The target was L-ectoine synthase from Pseudomonadota.

Target sequence: MIVRQKADAEKTAVDEDKFVSKRYTLRKDGMGHSVHETYIKPGQSLHMWYKNHKETVICTEGRGKIEDLTEGGSWDLEPGVLYALDKHQKHILSSEEGMTVLCVFTPSLVGPEDHDEEGSYPLYEDDGTVVKH

Starting binder sequence: GPIARSRGYVERELRRLERQGGLSDALRRRLRSLIAFLANHEDIESAAQARLIVAQSLFVVERVRRKAAARRRRLAAQ

Predicted structure:
């Protein structure tokens, strides 16, 4: 049984120029996925393309927008709205006033990694070898 | 262990970049959050997980180093 409080997740925070992500579960936990609470800072647009992971996102506070650059479409986000990148879609996630989302990555993140130049996270084998596609 | 050594390395790199210039507030916060992350994982028992954390941490430092260097070049061109 894994139980973590908000204070525990704050110890794993990745604080970037566009967002702060607090990680509740990570690869070390063995769940096959990781769960993050992410605050998108006001006025930000994140251009992302998760080539190695599928992400599910639900807005829990604030509001924003999700744009699908691969298949087209755009949707407003507000608390209770969920989207899932089931085809590794290139996308833009944005918020003018800021918003909080809960994110699930499959497979899990290790913890400290940043987006690369294409807006993806790397995937590693247990021995530290990079998984390439 | 290896995570404590990596934390020490990141702390030294933060100080070096502060002396060199080009470190934005956002990049400083990123390195500080990384240092805190490493400090909270120093007791991890799995060697495999420790290696992954160290590898990812080095990637983050290199990214910050590149961005700081690019900013220094822009400031020098003014």

All structures and binding outcomes described here were computed predictions, not measurements.

## Mutant 1: A26S and Q56A

The first mutant combined A26S with Q56A and ranked better than the starting design. On binder helix 2, S26 lay against target D17, as alanine had. On helix 3, Q56 had contacted target V110, P112, E113 and Y124, and A56 kept all but E113. Elsewhere, binder R29 lost its salt bridge to target D15, and binder L52 lost contact with target Y124. A small nonpolar side chain may suit the largely hydrophobic patch facing position 56, although neither change was tested alone. Both were carried into the parent sequence.

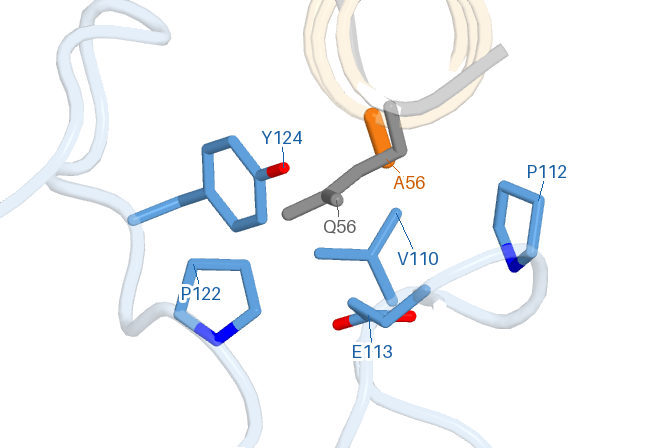
Q56A, with the old side chain in gray, the new one in orange, and target V110, P112, E113 and Y124 in blue. Each close-up shows one of several predicted models, with close polar atoms joined by dashes; some don't hold up in repeat predictions, and the text doesn't count them.

## Mutant 2: R30K and S33R

With R30K and S33R, predicted affinity stayed about level. On binder helix 2, K30 preserved the salt bridge that arginine had made to target D114 and added another to target E16. Binder R33 also paired with E16, lay against target V14 and hydrogen-bonded to the backbone of target D15, along a loop that serine had only grazed. Binder S26, however, lost touch with target D17. Lysine appeared adequate in this acidic region, but the extra charge pairs brought no net benefit, and the parent sequence was retained.

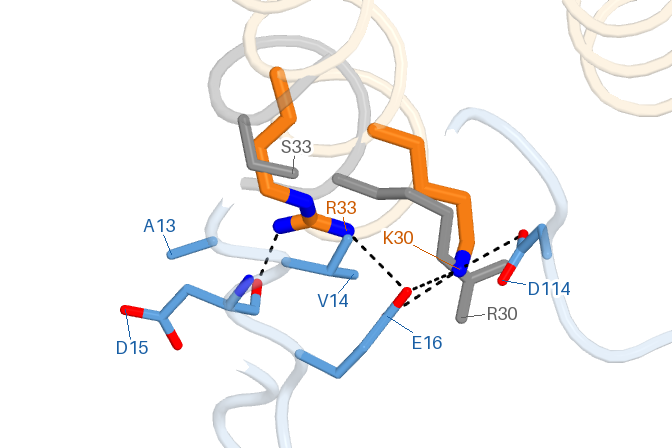
R30K and S33R beside target V14, D15, E16 and D114.

## Mutant 3: Q49E, L52M and F59W

The helix 3 changes Q49E, L52M and F59W together ranked about the same as the parent sequence. Binder E49 kept glutamine's hydrogen bond to the backbone of target K28. M52 retained leucine's contacts with target R27, V110 and D126 while extending to Y124 and E125. At binder position 59, phenylalanine had touched target P122, whereas tryptophan lay against D114, H115 and D116. Contacts were lost as well, including that of binder A56 with target V110, which may have offset the additions. None of the changes was kept.

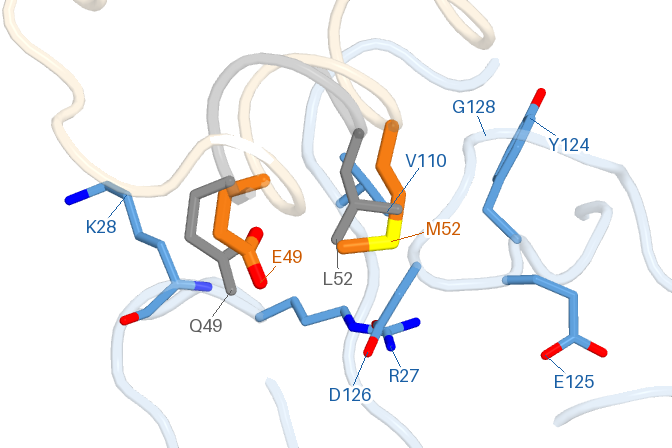
L52M and Q49E with target R27, K28, V110, Y124 and D126.

## Mutant 4: F37Y and V60I

Predicted affinity fell when F37Y was paired with V60I. On binder helix 2, F37 had nestled among target T12, L26, G111 and P112, and tyrosine lost the L26 contact. On helix 3, I60 touched target P112 and D114, where valine had touched E113 and D114. A hydroxyl may be poorly accommodated in the fairly nonpolar site around the ring, but the larger isoleucine could also have been responsible. The parent sequence remained unchanged.

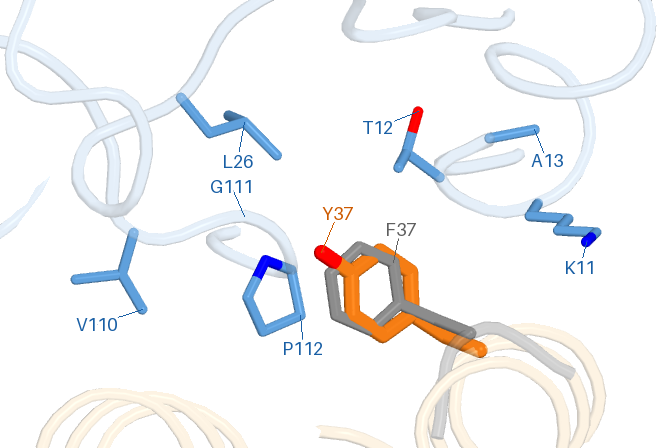
F37Y among target T12, L26, G111 and P112.

## Mutant 5: F37D and L52V

F37D with L52V produced a large predicted loss and was discarded. The binder could not be placed reliably on the target, so only the former contacts could guide interpretation. Aspartate replaced the ring that had covered target L26 and P112 with a short, charged group that is costly to bury. Valine shortened the side chain that had reached target R27, V110 and D126. Either change could have undermined the hydrophobic part of the interface.

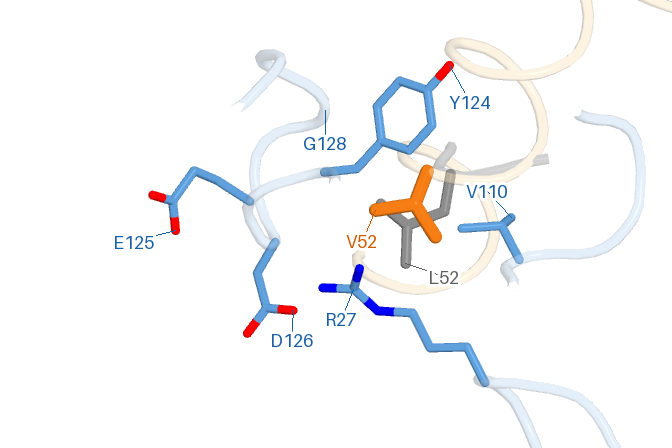
L52V with target R27, V110, Y124 and D126.

## Mutant 6: R30Q and L52R

The mutant carrying R30Q and L52R was predicted to bind worse than the parent sequence. At binder position 30, the salt bridge to target D114 gave way to a hydrogen bond from neutral glutamine. Binder R52 formed a salt bridge with target D126, but also brought its positive charge close to target R27. Weaker attraction at the first site and repulsion at the second were both plausible causes, and neither change was adopted.

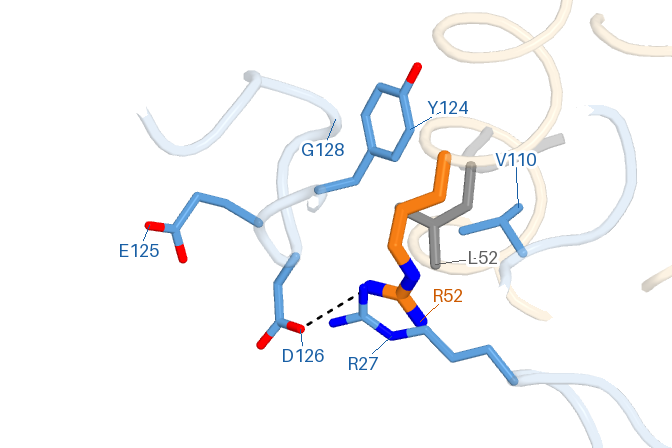
L52R near target R27, V110, Y124, E125 and D126.

## Mutant 7: R30S and V60I

Together, R30S and V60I were computed to be unfavorable. Binder S30 hydrogen-bonded to target D114 but could not replace arginine's charge. Binder I60 rested on target P112 and gave up valine's contacts with E113 and D114. The result was consistent with a preference for a cation at position 30, although V60I had also appeared in mutant 4 and might have contributed to both losses. The parent sequence was kept.

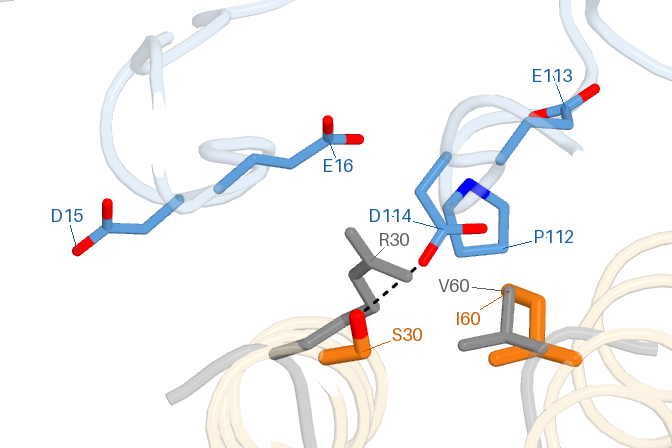
R30S and V60I beside target P112, E113 and D114.

## Mutant 8: A36M and A55E

A36M and A55E left the ranking essentially unchanged. Position 36 on binder helix 2 only brushed target K11, whether it held alanine or methionine. On helix 3, A55 had rested against target G128, while glutamate made only glancing contact with Y124 and G128. Both positions seemed peripheral enough to accept a longer side chain without profiting from it, and the changes were not retained.

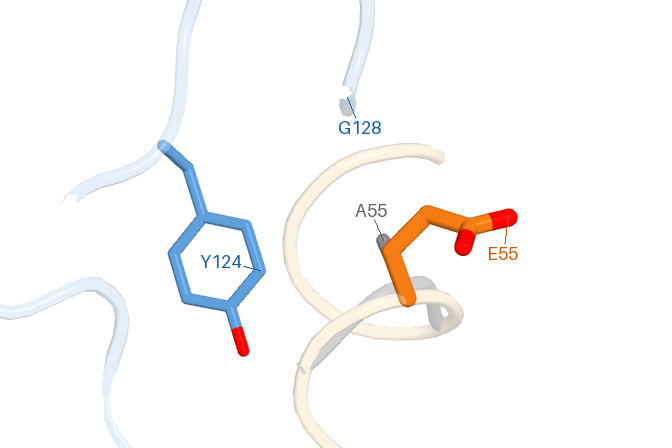
A55E next to target Y124 and G128.

## Mutant 9: R5E, Y9R and I44L

The combination of R5E, Y9R and I44L gave a predicted gain. Positions 5 and 9 on binder helix 1 had no persistent contact with the target before or after, and binder loop residue 44 merely grazed target K28 in either form. Elsewhere, binder R29 regained its packing and salt bridge with target D15. The contacts of the changed residues did not explain the result, which may have reflected an indirect effect on the binder's fold or placement. All three changes entered the parent sequence.

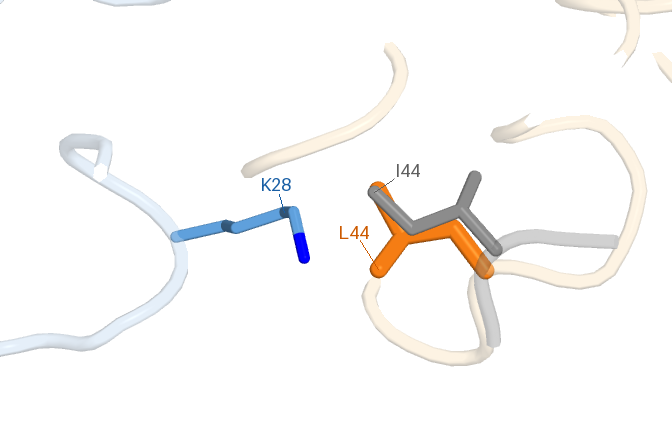
I44L beside target K28.

## Mutant 10: L44S and F59R

L44S combined with F59R was computed to be roughly neutral. Serine gave up the binder loop residue's marginal contact with target K28. Binder R59 lay against target Y124 and V130, where phenylalanine had only skimmed Y124. Binder N40 gained a hydrogen bond to the backbone of target K11, while binder I53 lost contact with target V110. The tolerance of polar residues suggested that neither changed position was a hydrophobic anchor. The parent sequence stayed as it was.

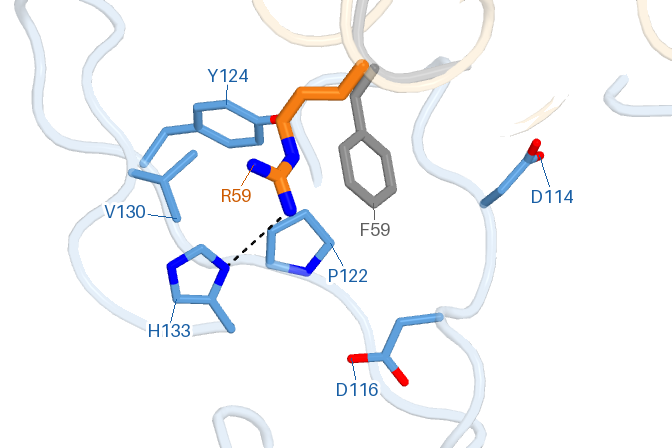
F59R with target P122, Y124 and V130.

## Mutant 11: R30E and A36V

Predicted affinity fell steeply with R30E and A36V, and neither was kept. No dependable bound structure emerged. In the parent sequence, R30 had lain against target V14, hydrogen-bonded to the backbone of P112 and formed a salt bridge with D114. Glutamate could supply neither polar interaction and would face a like charge. Because binder position 36 hardly reached target K11, the charge reversal was the likelier cause, though valine's low helix propensity may have contributed.

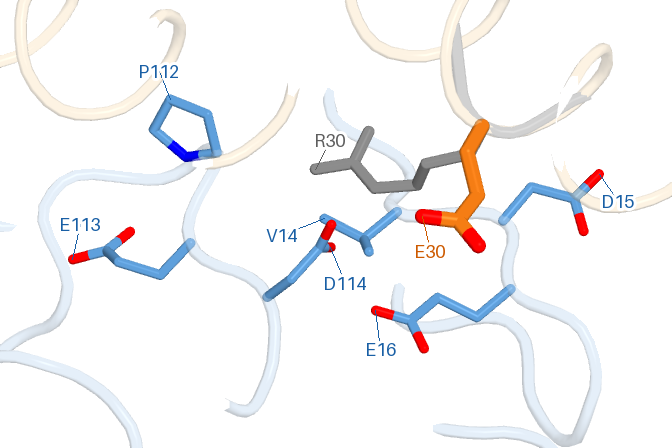
R30E, laid onto the earlier design's pose, near target V14, P112 and D114.

## Mutant 12: L52F, A56M and R63M

A mutant bearing L52F, A56M and R63M, all on helix 3, ranked far worse. Its position on the target was uncertain. Binder L52 and A56 had both contacted target V110, and enlarging them together may have crowded that surface. Binder R63 had lain against target D114 and hydrogen-bonded to the backbone of H115, a bond that a methionine side chain could not donate. These effects could not be separated, and all three changes were dropped.

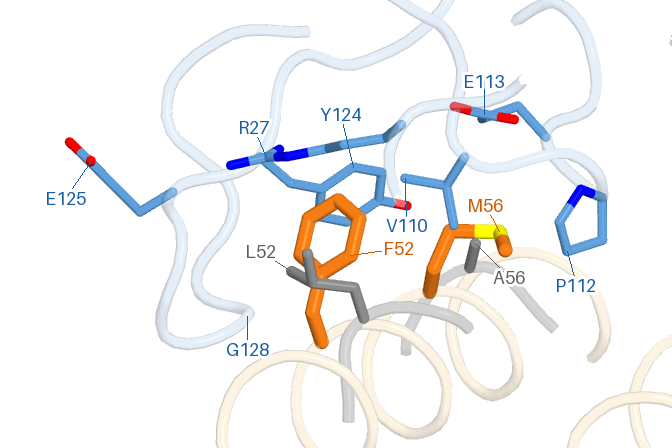
L52F and A56M among target R27, V110, P112 and Y124.

## Mutant 13: R30F and A56N

R30F with A56N was computed to be strongly unfavorable, and the complex could not be modelled with confidence. Phenylalanine removed the charge and hydrogen-bond donors through which binder R30 had engaged target D114 and P112. Asparagine introduced a polar amide where binder A56 had fitted against target V110, P112, E113 and Y124, and it also favors helices less than alanine or glutamine does. Either change might have accounted for the loss, and the parent sequence was retained.

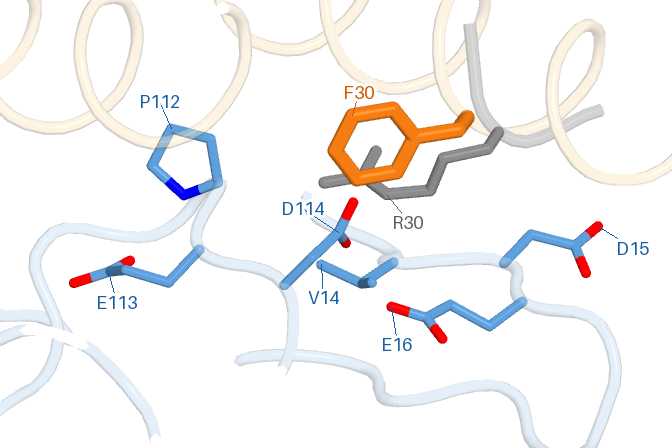
R30F, superimposed on the earlier design's pose, with target V14, P112 and D114.

## Mutant 14: S26K, R30E and Q49D

With S26K, R30E and Q49D, the binder was predicted to bind far worse and had no reliable placement. Previously, binder S26 had touched target D17, and binder Q49 had touched target K28, so lysine and aspartate were in principle complementary to their neighbors. E30, by contrast, again set an acid against target D114. Its recurrence in a large loss pointed to the charge reversal without isolating it. The mutant was set aside.

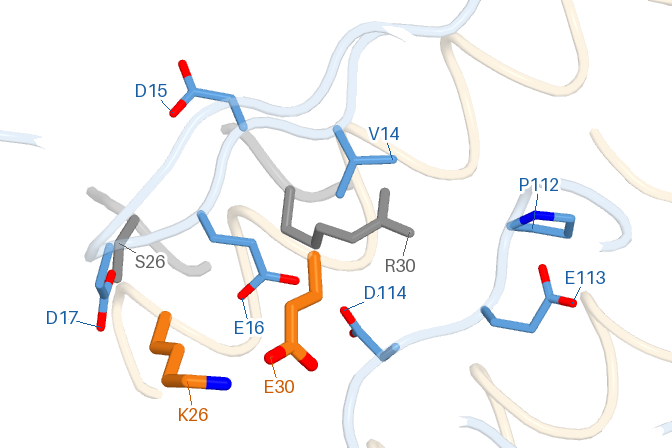
R30E and S26K near target D15, E16, D17 and D114.

## Mutant 15: A48V and F59A

Predicted affinity rose with A48V and F59A, both on helix 3. Binder A48 had made no lasting contact, whereas valine reached target D126. Nearby, binder Q49 and R51 gained hydrogen bonds to the backbones of target K28 and D126, respectively. Binder position 59 only grazed target Y124 before and after, so removing its ring sacrificed little. Closer seating around V48 was a plausible explanation, although F59A may also have helped. Both changes joined the parent sequence.

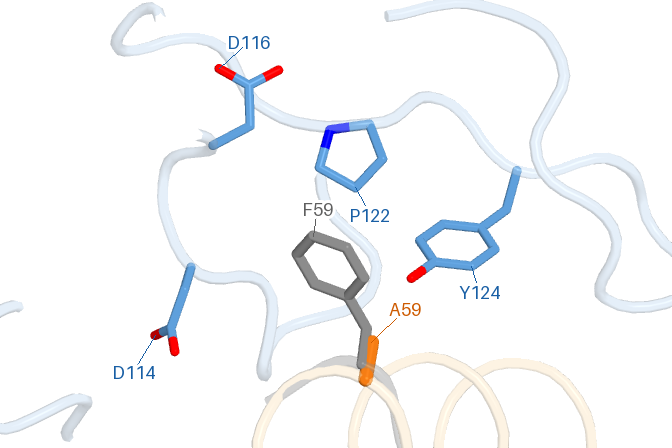
F59A with target D114, D116, P122 and Y124.

## Mutant 16: L34N and F37H

The helix 2 changes L34N and F37H led to a large predicted loss and were rejected. No trustworthy bound arrangement was obtained. Binder L34 and F37 had both rested on target P112, with F37 also covering T12, L26 and G111. Asparagine and histidine made this face of the helix more polar, probably weakening its hydrophobic packing, though their separate contributions were unknown.

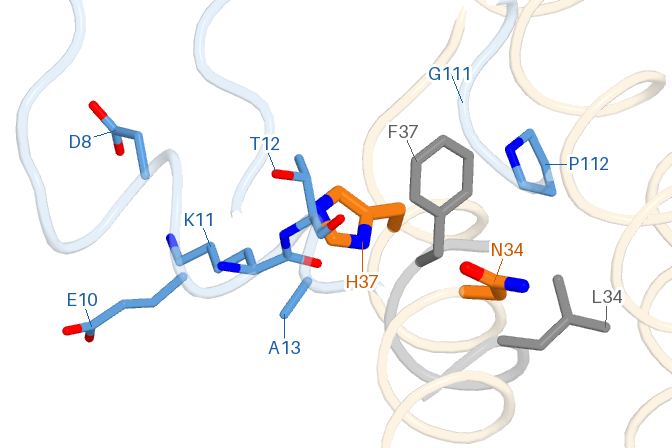
F37H and L34N, laid onto the earlier design's pose, beside target T12, G111 and P112.

## The final design and the target's preferences

Mutant 15 was the best design overall. It carried R5E, Y9R, A26S, I44L, A48V, Q56A and F59A, ranked far better than the starting binder, and had a confidently predicted interface.

Final binder sequence: GPIAESRGRVERELRRLERQGGLSDSLRRRLRSLIAFLANHEDLESAVQARLIVAASLAVVERVRRKAAARRRRLAAQ

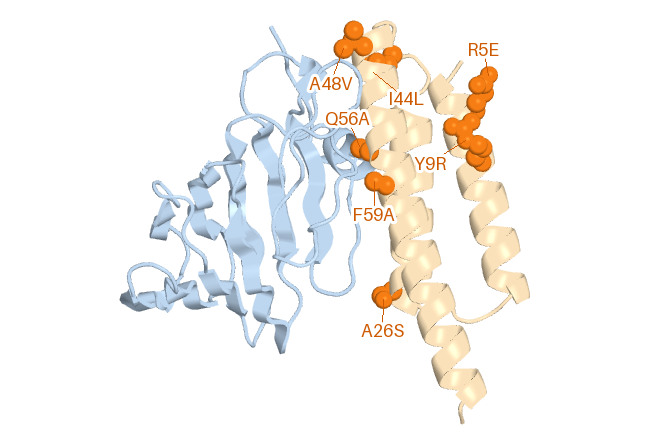
The final complex, with the target in pale blue, the binder in pale orange and the side chains that differ from the start as orange spheres.

The predictions favored a binder whose helices 2 and 3 covered target L26 and the V110 to P112 stretch with nonpolar side chains. Binder L34, F37, L52, I53, A56 and V60 formed this surface. The better-ranked designs had phenylalanine at 37, leucine at 34, leucine or methionine at 52, a small alanine at 56 and valine at 60. Beside this patch, they kept a positive charge at binder position 30, arginine or lysine, paired with target D114.

Around the rim, binder R29 paired with target D15, binder H41 and Q49 hydrogen-bonded to target K28, binder V48 and R51 engaged target D126, and binder R63 lay against target D114. Binder positions 44 and 59 accepted varied side chains, and adding contacts did not by itself raise predicted affinity.

The predictions disfavored mutants with neutral or acidic residues at binder position 30, more polar residues at 34 or 37, valine, arginine or phenylalanine at 52, methionine or asparagine at 56, or isoleucine at 60. Because every mutant combined changes, these preferences remained inferences, best supported for the cation at 30 and the phenylalanine at 37.